Engineer: What is the target, and where does the binder sit?

Analyst: It is a high-potential iron-sulfur protein from Pseudomonadota, a small electron carrier. The site combines a short helical stretch with neighboring loops and a bit of strand.

Engineer: The target sequence is: MVSRRNFVKLAAVSASVPLLGQVSLSASAAEKVPADDPAALSLKYVEVASDATRTDKGGVAGADQICGNCRFYADSDTPDWGGCVLFQNRLVAKGGWCVGWVPAT

The starting binder, a nanobody numbered sequentially along its chain, is: QVQLVESGGGLVQAGGSLRLSCAASGSTDFDFFKGWYRQAPGKQRELVAAINSYGGTTYADSVKGRFTISRDNAKNTVYLQMNSLKPGDTAVYYCNLLKLEGGELYDYWGQGTQVTVSS

Predicted complex (target, then binder):
Amino acid sequence: MVSRRNFVKLAAVSASVPLLGQVSLSASAAEKVPADDPAALSLKYVEVASDATRTDKGGVAGADQICGNCRFYADSDTPDWGGCVLFQNRLVAKGGWCVGWVPAT
Amino acid sequence: QVQLVESGGGLVQAGGSLRLSCAASGSTDFDFFKGWYRQAPGKQRELVAAINSYGGTTYADSVKGRFTISRDNAKNTVYLQMNSLKPGDTAVYYCNLLKLEGGELYDYWGQGTQVTVSS
Repeated sequence: MVSRRNFVKLAAVSASVPLLGQVSLSASAAEKVPADDPAALSLKYVEVASDATRTDKGGVAGADQICGNCRFYADSDTPDWGGCVLFQNRLVAKGGWCVGWVPAT
Repeated sequence: QVQLVESGGGLVQAGGSLRLSCAASGSTDFDFFKGWYRQAPGKQRELVAAINSYGGTTYADSVKGRFTISRDNAKNTVYLQMNSLKPGDTAVYYCNLLKLEGGELYDYWGQGTQVTVSS
């Protein structure tokens, strides 16, 4: 254990830094869902949920539905983007939406 | 109305293989998700594998390389080939289908089939 005096943390870089350390756990940067993806087009995926008409379902008001609270969403190392099962774990915007939305619980 | 019937579960020794089947009956007029979930005692149900209407597949990290999801559209059936089974794969396995019909999303589940892997 290196003491604080040894500081490497100054480089702060140590705490925040190793984005690579986090990424190495997942092994790769997942790609974002392309705009022309057939599943994304079929499910009417949008990166901003308010761009869609969202009706209530699963006890959740349409206006509250976003990828970030969807059953299929998992947080990623990319802020505000996460993997979605419906798109082979490619990244969707956390604030996005599609017609495949279902509540997490 | 859709009904899902799972089969193929059972008791198997570690290192063995099983193939689960899920036959769907009724109208399948635009489904975009078929999948297998599992639930072990005292744990939350978790996704194991999924296939979408375009053939794209998704696997849990714990089963990648050992399990393969596939489908036979003519038989309206989805399969889970499970190889190199481990005691930690012991669970009830559930088939799930999401169907979009008339603008409404319907979420169908089978009753589950037990898979038990002995050491």

How much of what follows is measured?

Analyst: None of it: the structures and the effects of substitutions all come from computation, not experiment. Each variant is compared with the current lead, initially the starting nanobody.

Engineer: What does F30L do in the binder's CDR1?

Analyst: Predicted binding is weaker. F30 only grazes target S42, yet the leucine variant cannot be placed reliably. So light a contact does not explain the loss.

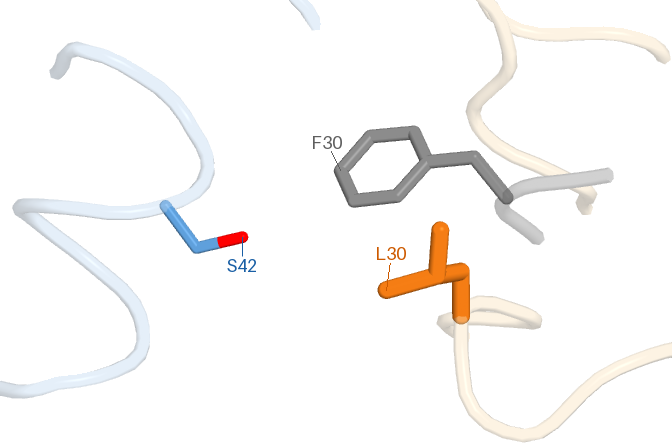
F30L beside target S42, with the old side chain gray, the new one orange and target residues blue. In every panel, a dashed line is a polar contact in that particular model; a bond that most other predictions lack is treated as absent in the text.

Engineer: What about T58I and Y59F in CDR2, with L98N in CDR3?

Analyst: That variant is strongly disfavored by the calculation. Binder T58 rests against target V85 and hydrogen-bonds to its backbone, Y59 brushes target N89, and L98 lies against target F72. Isoleucine cannot make that side-chain bond and asparagine is a poor partner for a ring, but the variant's placement is uncertain and no single substitution can be blamed.

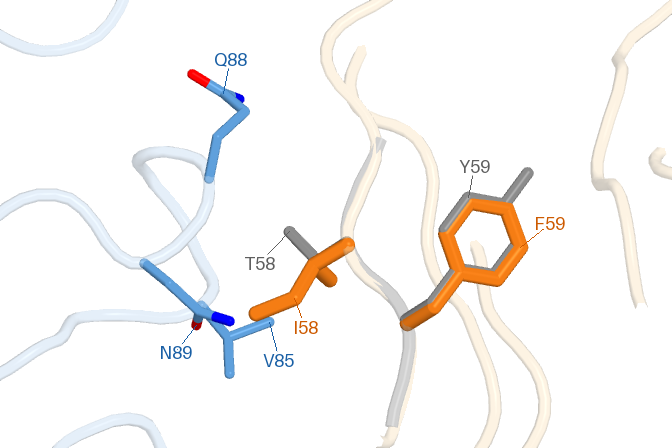
T58I and Y59F near target V85, Q88 and N89, with the variant overlaid on the earlier pose.

Engineer: And F33T in CDR1?

Analyst: It is a poorer predicted binder. F33 nestles against target F72 and L86, whereas the variant has no dependable binding geometry. Threonine is probably too short and polar for these hydrophobic neighbors.

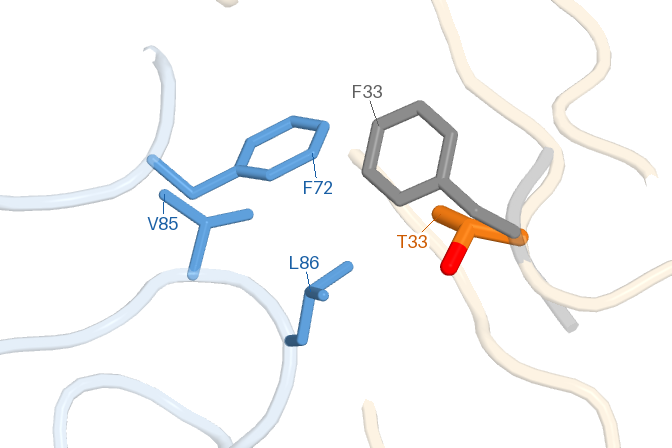
F33T near target F72, V85 and L86, with the variant overlaid on the earlier pose.

Engineer: How does L98W fare?

Analyst: The variant is expected to be a weaker binder. Leucine contacts target F72, and with tryptophan the model settles on no clear arrangement. The larger ring may simply not fit.

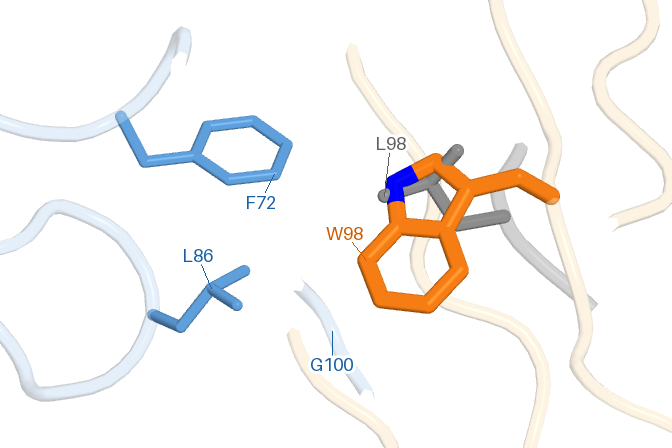
L98W with target F72, L86 and G100.

Engineer: What happens with Y54N in CDR2, together with Y59F and L98N?

Analyst: The calculation disfavors it. Binder Y54 covers target P38, A39 and S42 on the helix. Asparagine offers much less surface there, but the contacts of Y59 with target N89 and L98 with target F72 are also at stake. With no trustworthy model of the complex, the cause stays open.

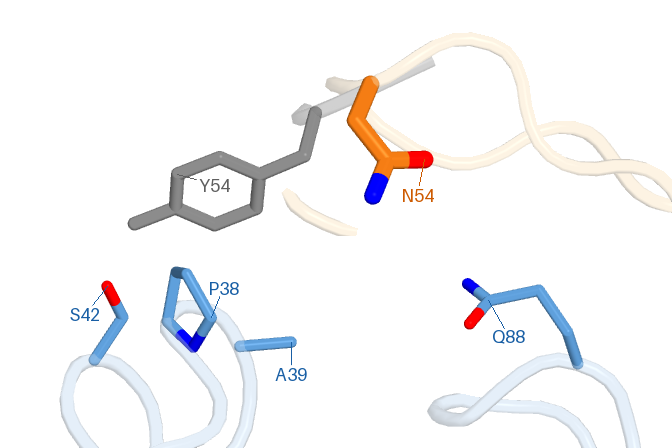
Y54N with target P38, A39, S42 and Q88.

Engineer: What about G56N, also in CDR2?

Analyst: Predicted binding weakens. The glycine just skims target Q88, and the asparagine variant's position is unresolved. The contacts give no clear reason.

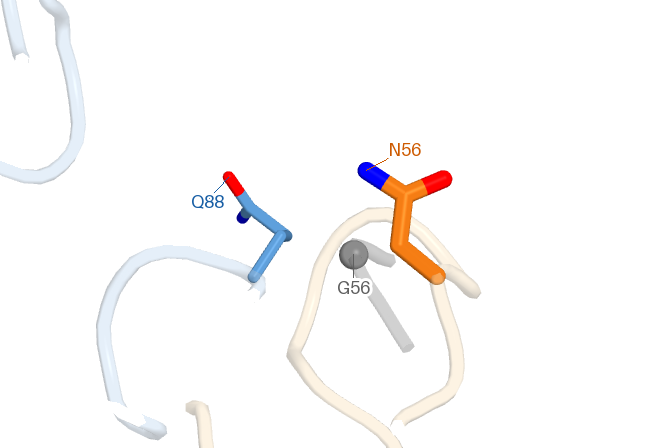
G56N beside target Q88.

Engineer: And F30I, Y54R and T58A together?

Analyst: This is a much poorer predicted binder, with no reliable placement. It alters the binder's light touch on target S42, the ring over the helix and the hydroxyl that bonds to target V85. Any of these could contribute.

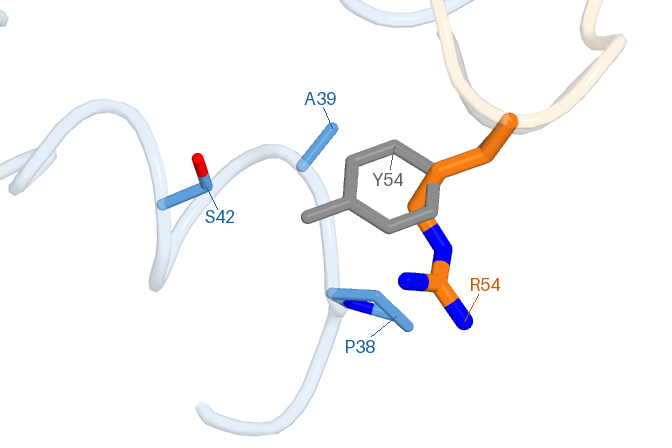
Y54R near target P38, A39 and S42, with the variant overlaid on the earlier pose.

Engineer: What does F32Q do in CDR1?

Analyst: It is disfavored by the calculation. Binder F32 sits against target L43, L86 and G100, linking the helix to the loops. The variant's geometry is uncertain, but a polar amide plausibly suits that greasy patch less well.

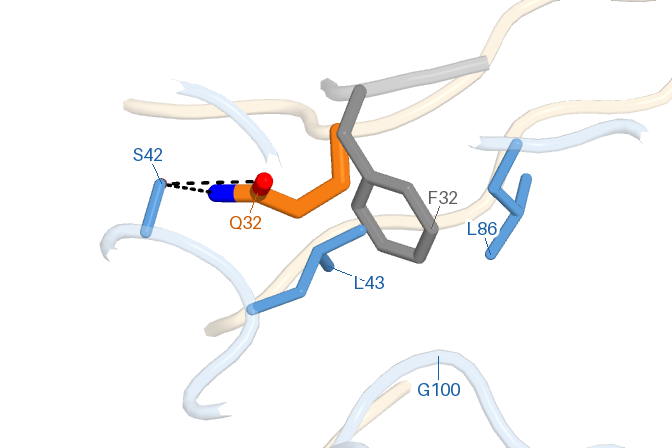
F32Q with target S42, L43, L86 and G100.

Engineer: How about Y54W?

Analyst: Predicted binding is stronger. Tryptophan keeps the tyrosine's contacts with target P38, A39 and S42 and also reaches L43. Its broader ring probably covers more of the helix face. This variant becomes the current lead.

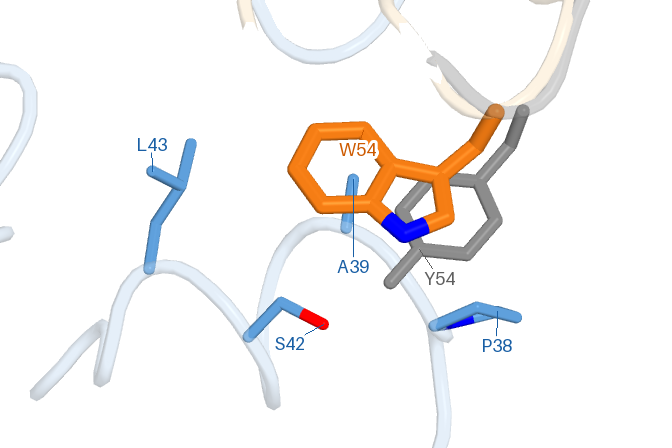
Y54W with target P38, A39, S42 and L43.

Engineer: What does G56Y do to that lead?

Analyst: The variant is expected to be a far weaker binder. Where glycine grazes target Q88, tyrosine leaves the complex without a credible arrangement. A rigid, bulky ring may be hard to accommodate beside that loop.

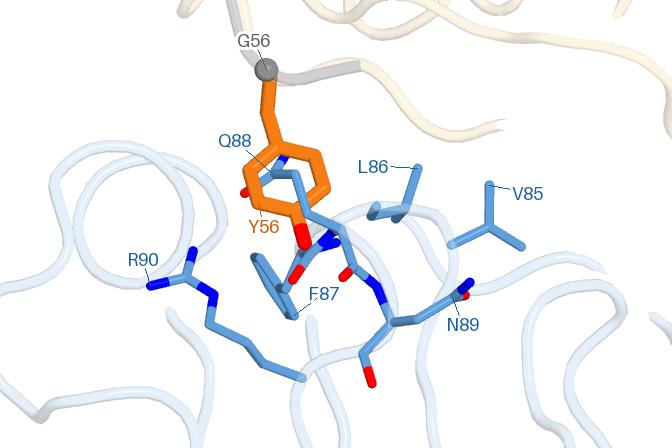
G56Y near target residues V85 through R90, with the variant overlaid on the earlier pose.

Engineer: And G56R?

Analyst: It is a poorer predicted binder. Arginine lies along target Q88 and R90, bringing its positive charge near R90's own. The nanobody also moves, so that its F32, L100 and L105 gain contact with target A39, S42 and L43, respectively. However, binder F32 leaves target G100, F33 leaves target F72, and T58 loses its hydrogen bond to target V85. Those losses and the repulsion may outweigh the gains.

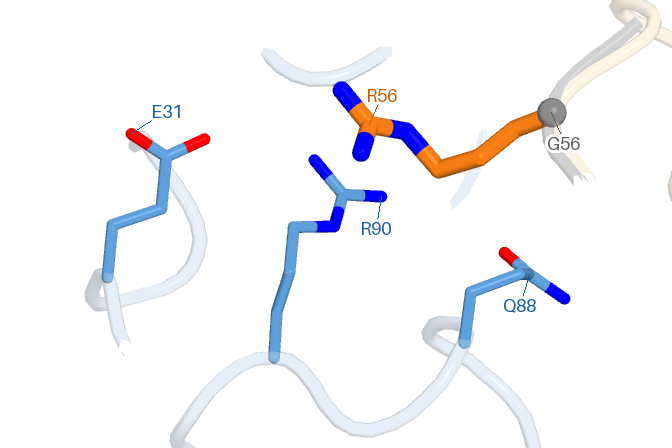
G56R with target E31, Q88 and R90, with the old binder overlaid on the new pose.

Engineer: What if G56R comes with F33L and T58N?

Analyst: The combination is favored by the calculation. The nanobody repositions, with L33 against target V85 instead of the phenylalanine's F72 and L86. Binder N58 gives up threonine's hold on V85 for target Q88, and R56 again lies along Q88 and R90 despite the like charge. Binder N52 now touches and hydrogen-bonds to Q88, and F32 gains target A39. Contacts are lost between binder F32 and target G100, L47 and target V85, and W54 and target S42.

Since G56R alone is disfavored, its companions may suit the new orientation better than the residues they replace, though their roles cannot be separated. All three substitutions pass into the current lead.

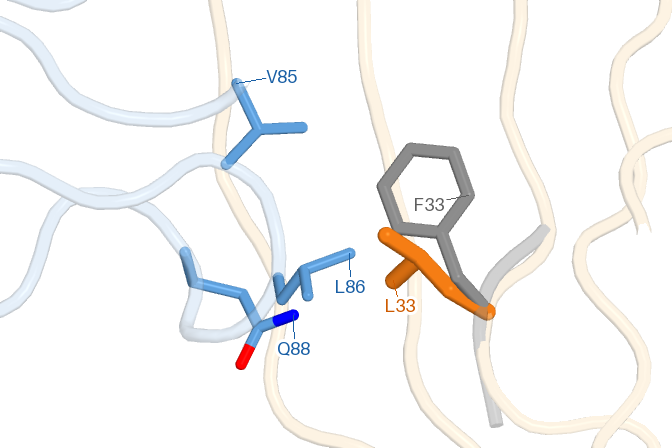
F33L with target V85, L86 and Q88, with the old binder overlaid on the new pose.

Engineer: What about L100Y in CDR3?

Analyst: Predicted binding is weaker. In the current lead, leucine touches target S42 and L43, while tyrosine keeps L43 and trades S42 for V99. As the nanobody adjusts, its L33 meets target Q88, its A50 backbone hydrogen-bonds to Q88, and W54 regains target S42. Given those gains, the contacts do not account for the decline.

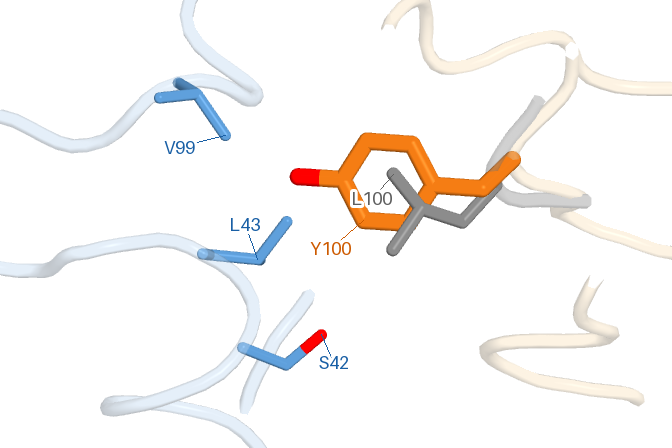
L100Y with target S42, L43 and V99, with the old binder overlaid on the new pose.

Engineer: And D107E, also in CDR3?

Analyst: This variant is expected to be a stronger binder. D107 forms a salt bridge with target R71 in the starting design but has no consistent contact in the current lead. Glutamate restores the bridge, probably because its extra methylene gives the necessary reach. The substitution is kept.

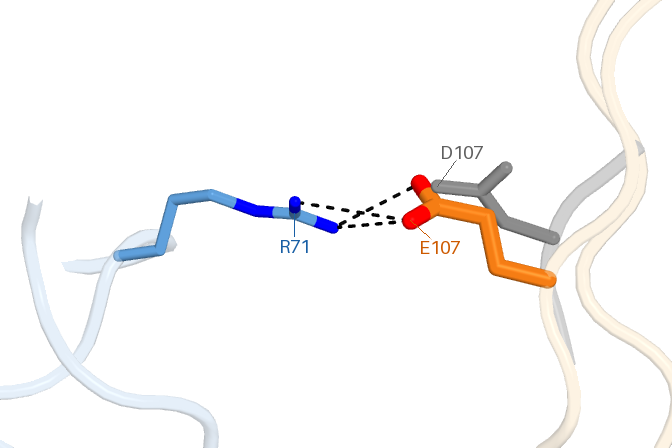
D107E beside target R71.

Engineer: How does R56N fare?

Analyst: The calculation disfavors it. In the current lead, binder R56 forms a salt bridge with target E31 as well as lying along Q88 and R90. Asparagine retains only Q88, and binder N52 sits less snugly against that glutamine. Arginine's reach and bridge seem worth the repulsion from R90 here.

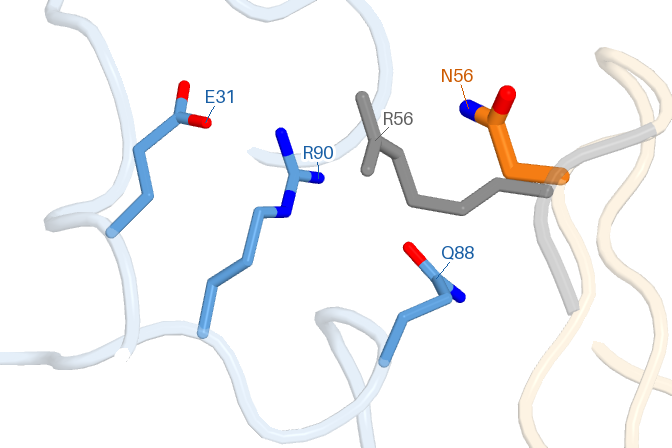
R56N with target E31, Q88 and R90.

Engineer: What about F32Y, N58S and L100N?

Analyst: Predicted binding is much weaker, and the variant cannot be positioned with confidence. Binder F32 contacts target A39, L43 and L86, N58 contacts target Q88, and L100 contacts target S42 and L43. Added polarity around L43 is a plausible cause, though the shorter serine could matter too.

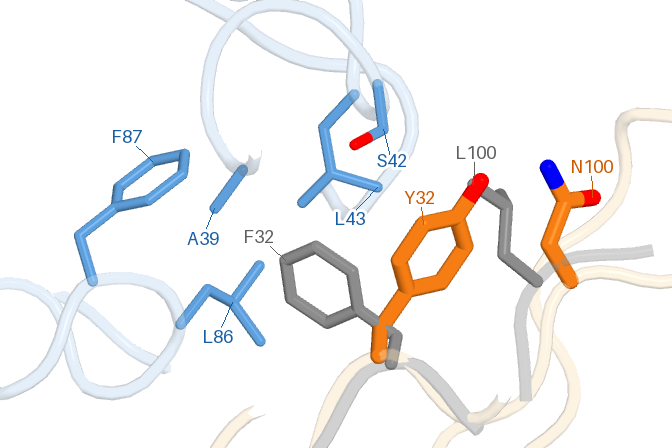
F32Y and L100N near target A39, S42, L43 and L86, with the variant overlaid on the earlier pose.

Engineer: And F32A alone?

Analyst: It is a far poorer predicted binder. Alanine loses target A39 and L86 and only brushes L43. The nanobody resettles, bringing its F30 onto target S42 and L98 onto target F72, while L105 leaves target L43. Together with F32Q, this suggests the patch needs a large nonpolar side chain.

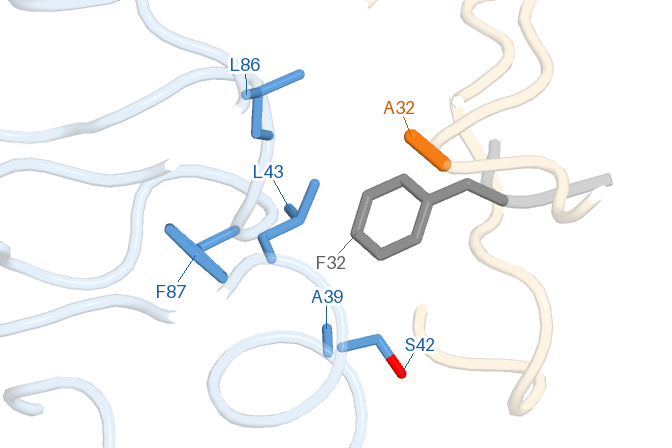
F32A with target A39, S42, L43 and L86.

Engineer: What do F32M, L33S and N52L do together?

Analyst: The variant is heavily disfavored by the calculation and has no well-defined binding mode. It replaces the binder's ring against target A39, L43 and L86, the leucine now against target V85 and L86, and the amide that hydrogen-bonds to target Q88. Each is a plausible loss, but none is isolated.

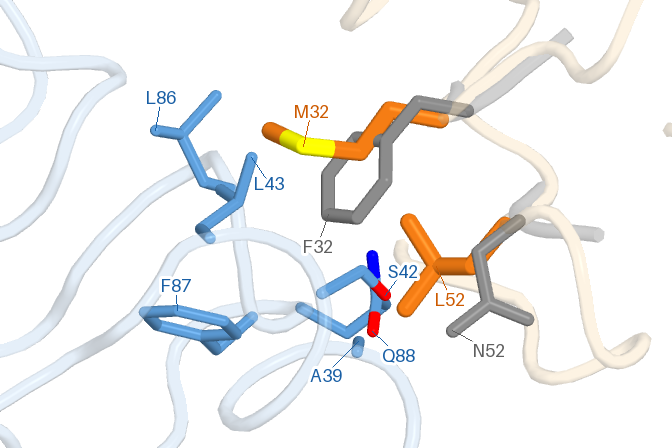
F32M and N52L near target A39, L43, L86 and Q88, with the variant overlaid on the earlier pose.

Engineer: Which design comes out best overall?

Analyst: The one carrying F33L, Y54W, G56R, T58N and D107E. It is expected to be a much stronger binder than the start, and its interface is modelled with confidence. Its sequence is: QVQLVESGGGLVQAGGSLRLSCAASGSTDFDFLKGWYRQAPGKQRELVAAINSWGRTNYADSVKGRFTISRDNAKNTVYLQMNSLKPGDTAVYYCNLLKLEGGELYEYWGQGTQVTVSS

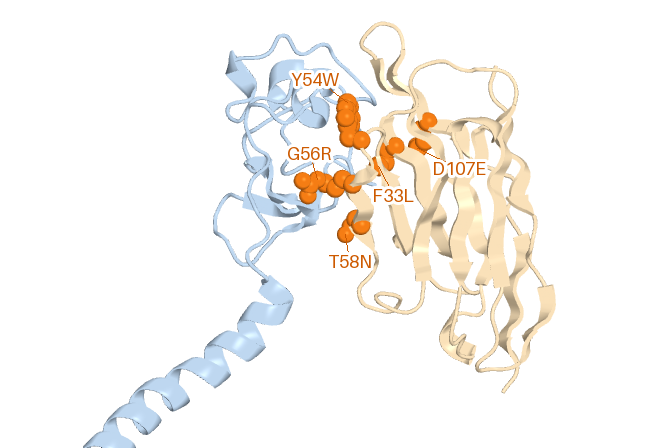
The final complex, with the target pale blue, the binder pale orange and side chains that differ from the start as orange spheres.

Engineer: So what does this target want from a binder?

Analyst: The predictions favor hydrophobic cover over target A39, L43, V85 and L86. The binder supplies it with phenylalanine at 32 and leucines at 33, 47, 100 and 105, while tryptophan at 54 lies over target P38 and A39. Around that center, they favor binder N52, R56 and N58 against target Q88, with R56 also bridging to target E31, and a glutamate at 107 long enough to reach target R71. Arginine at 56 is favored only in the design that also carries L33 and N58.

They disfavor small or polar side chains at binder positions 32 and 33, tyrosine or asparagine at 56, leucine at 30, and larger aromatic rings in place of the leucines at 98 and 100.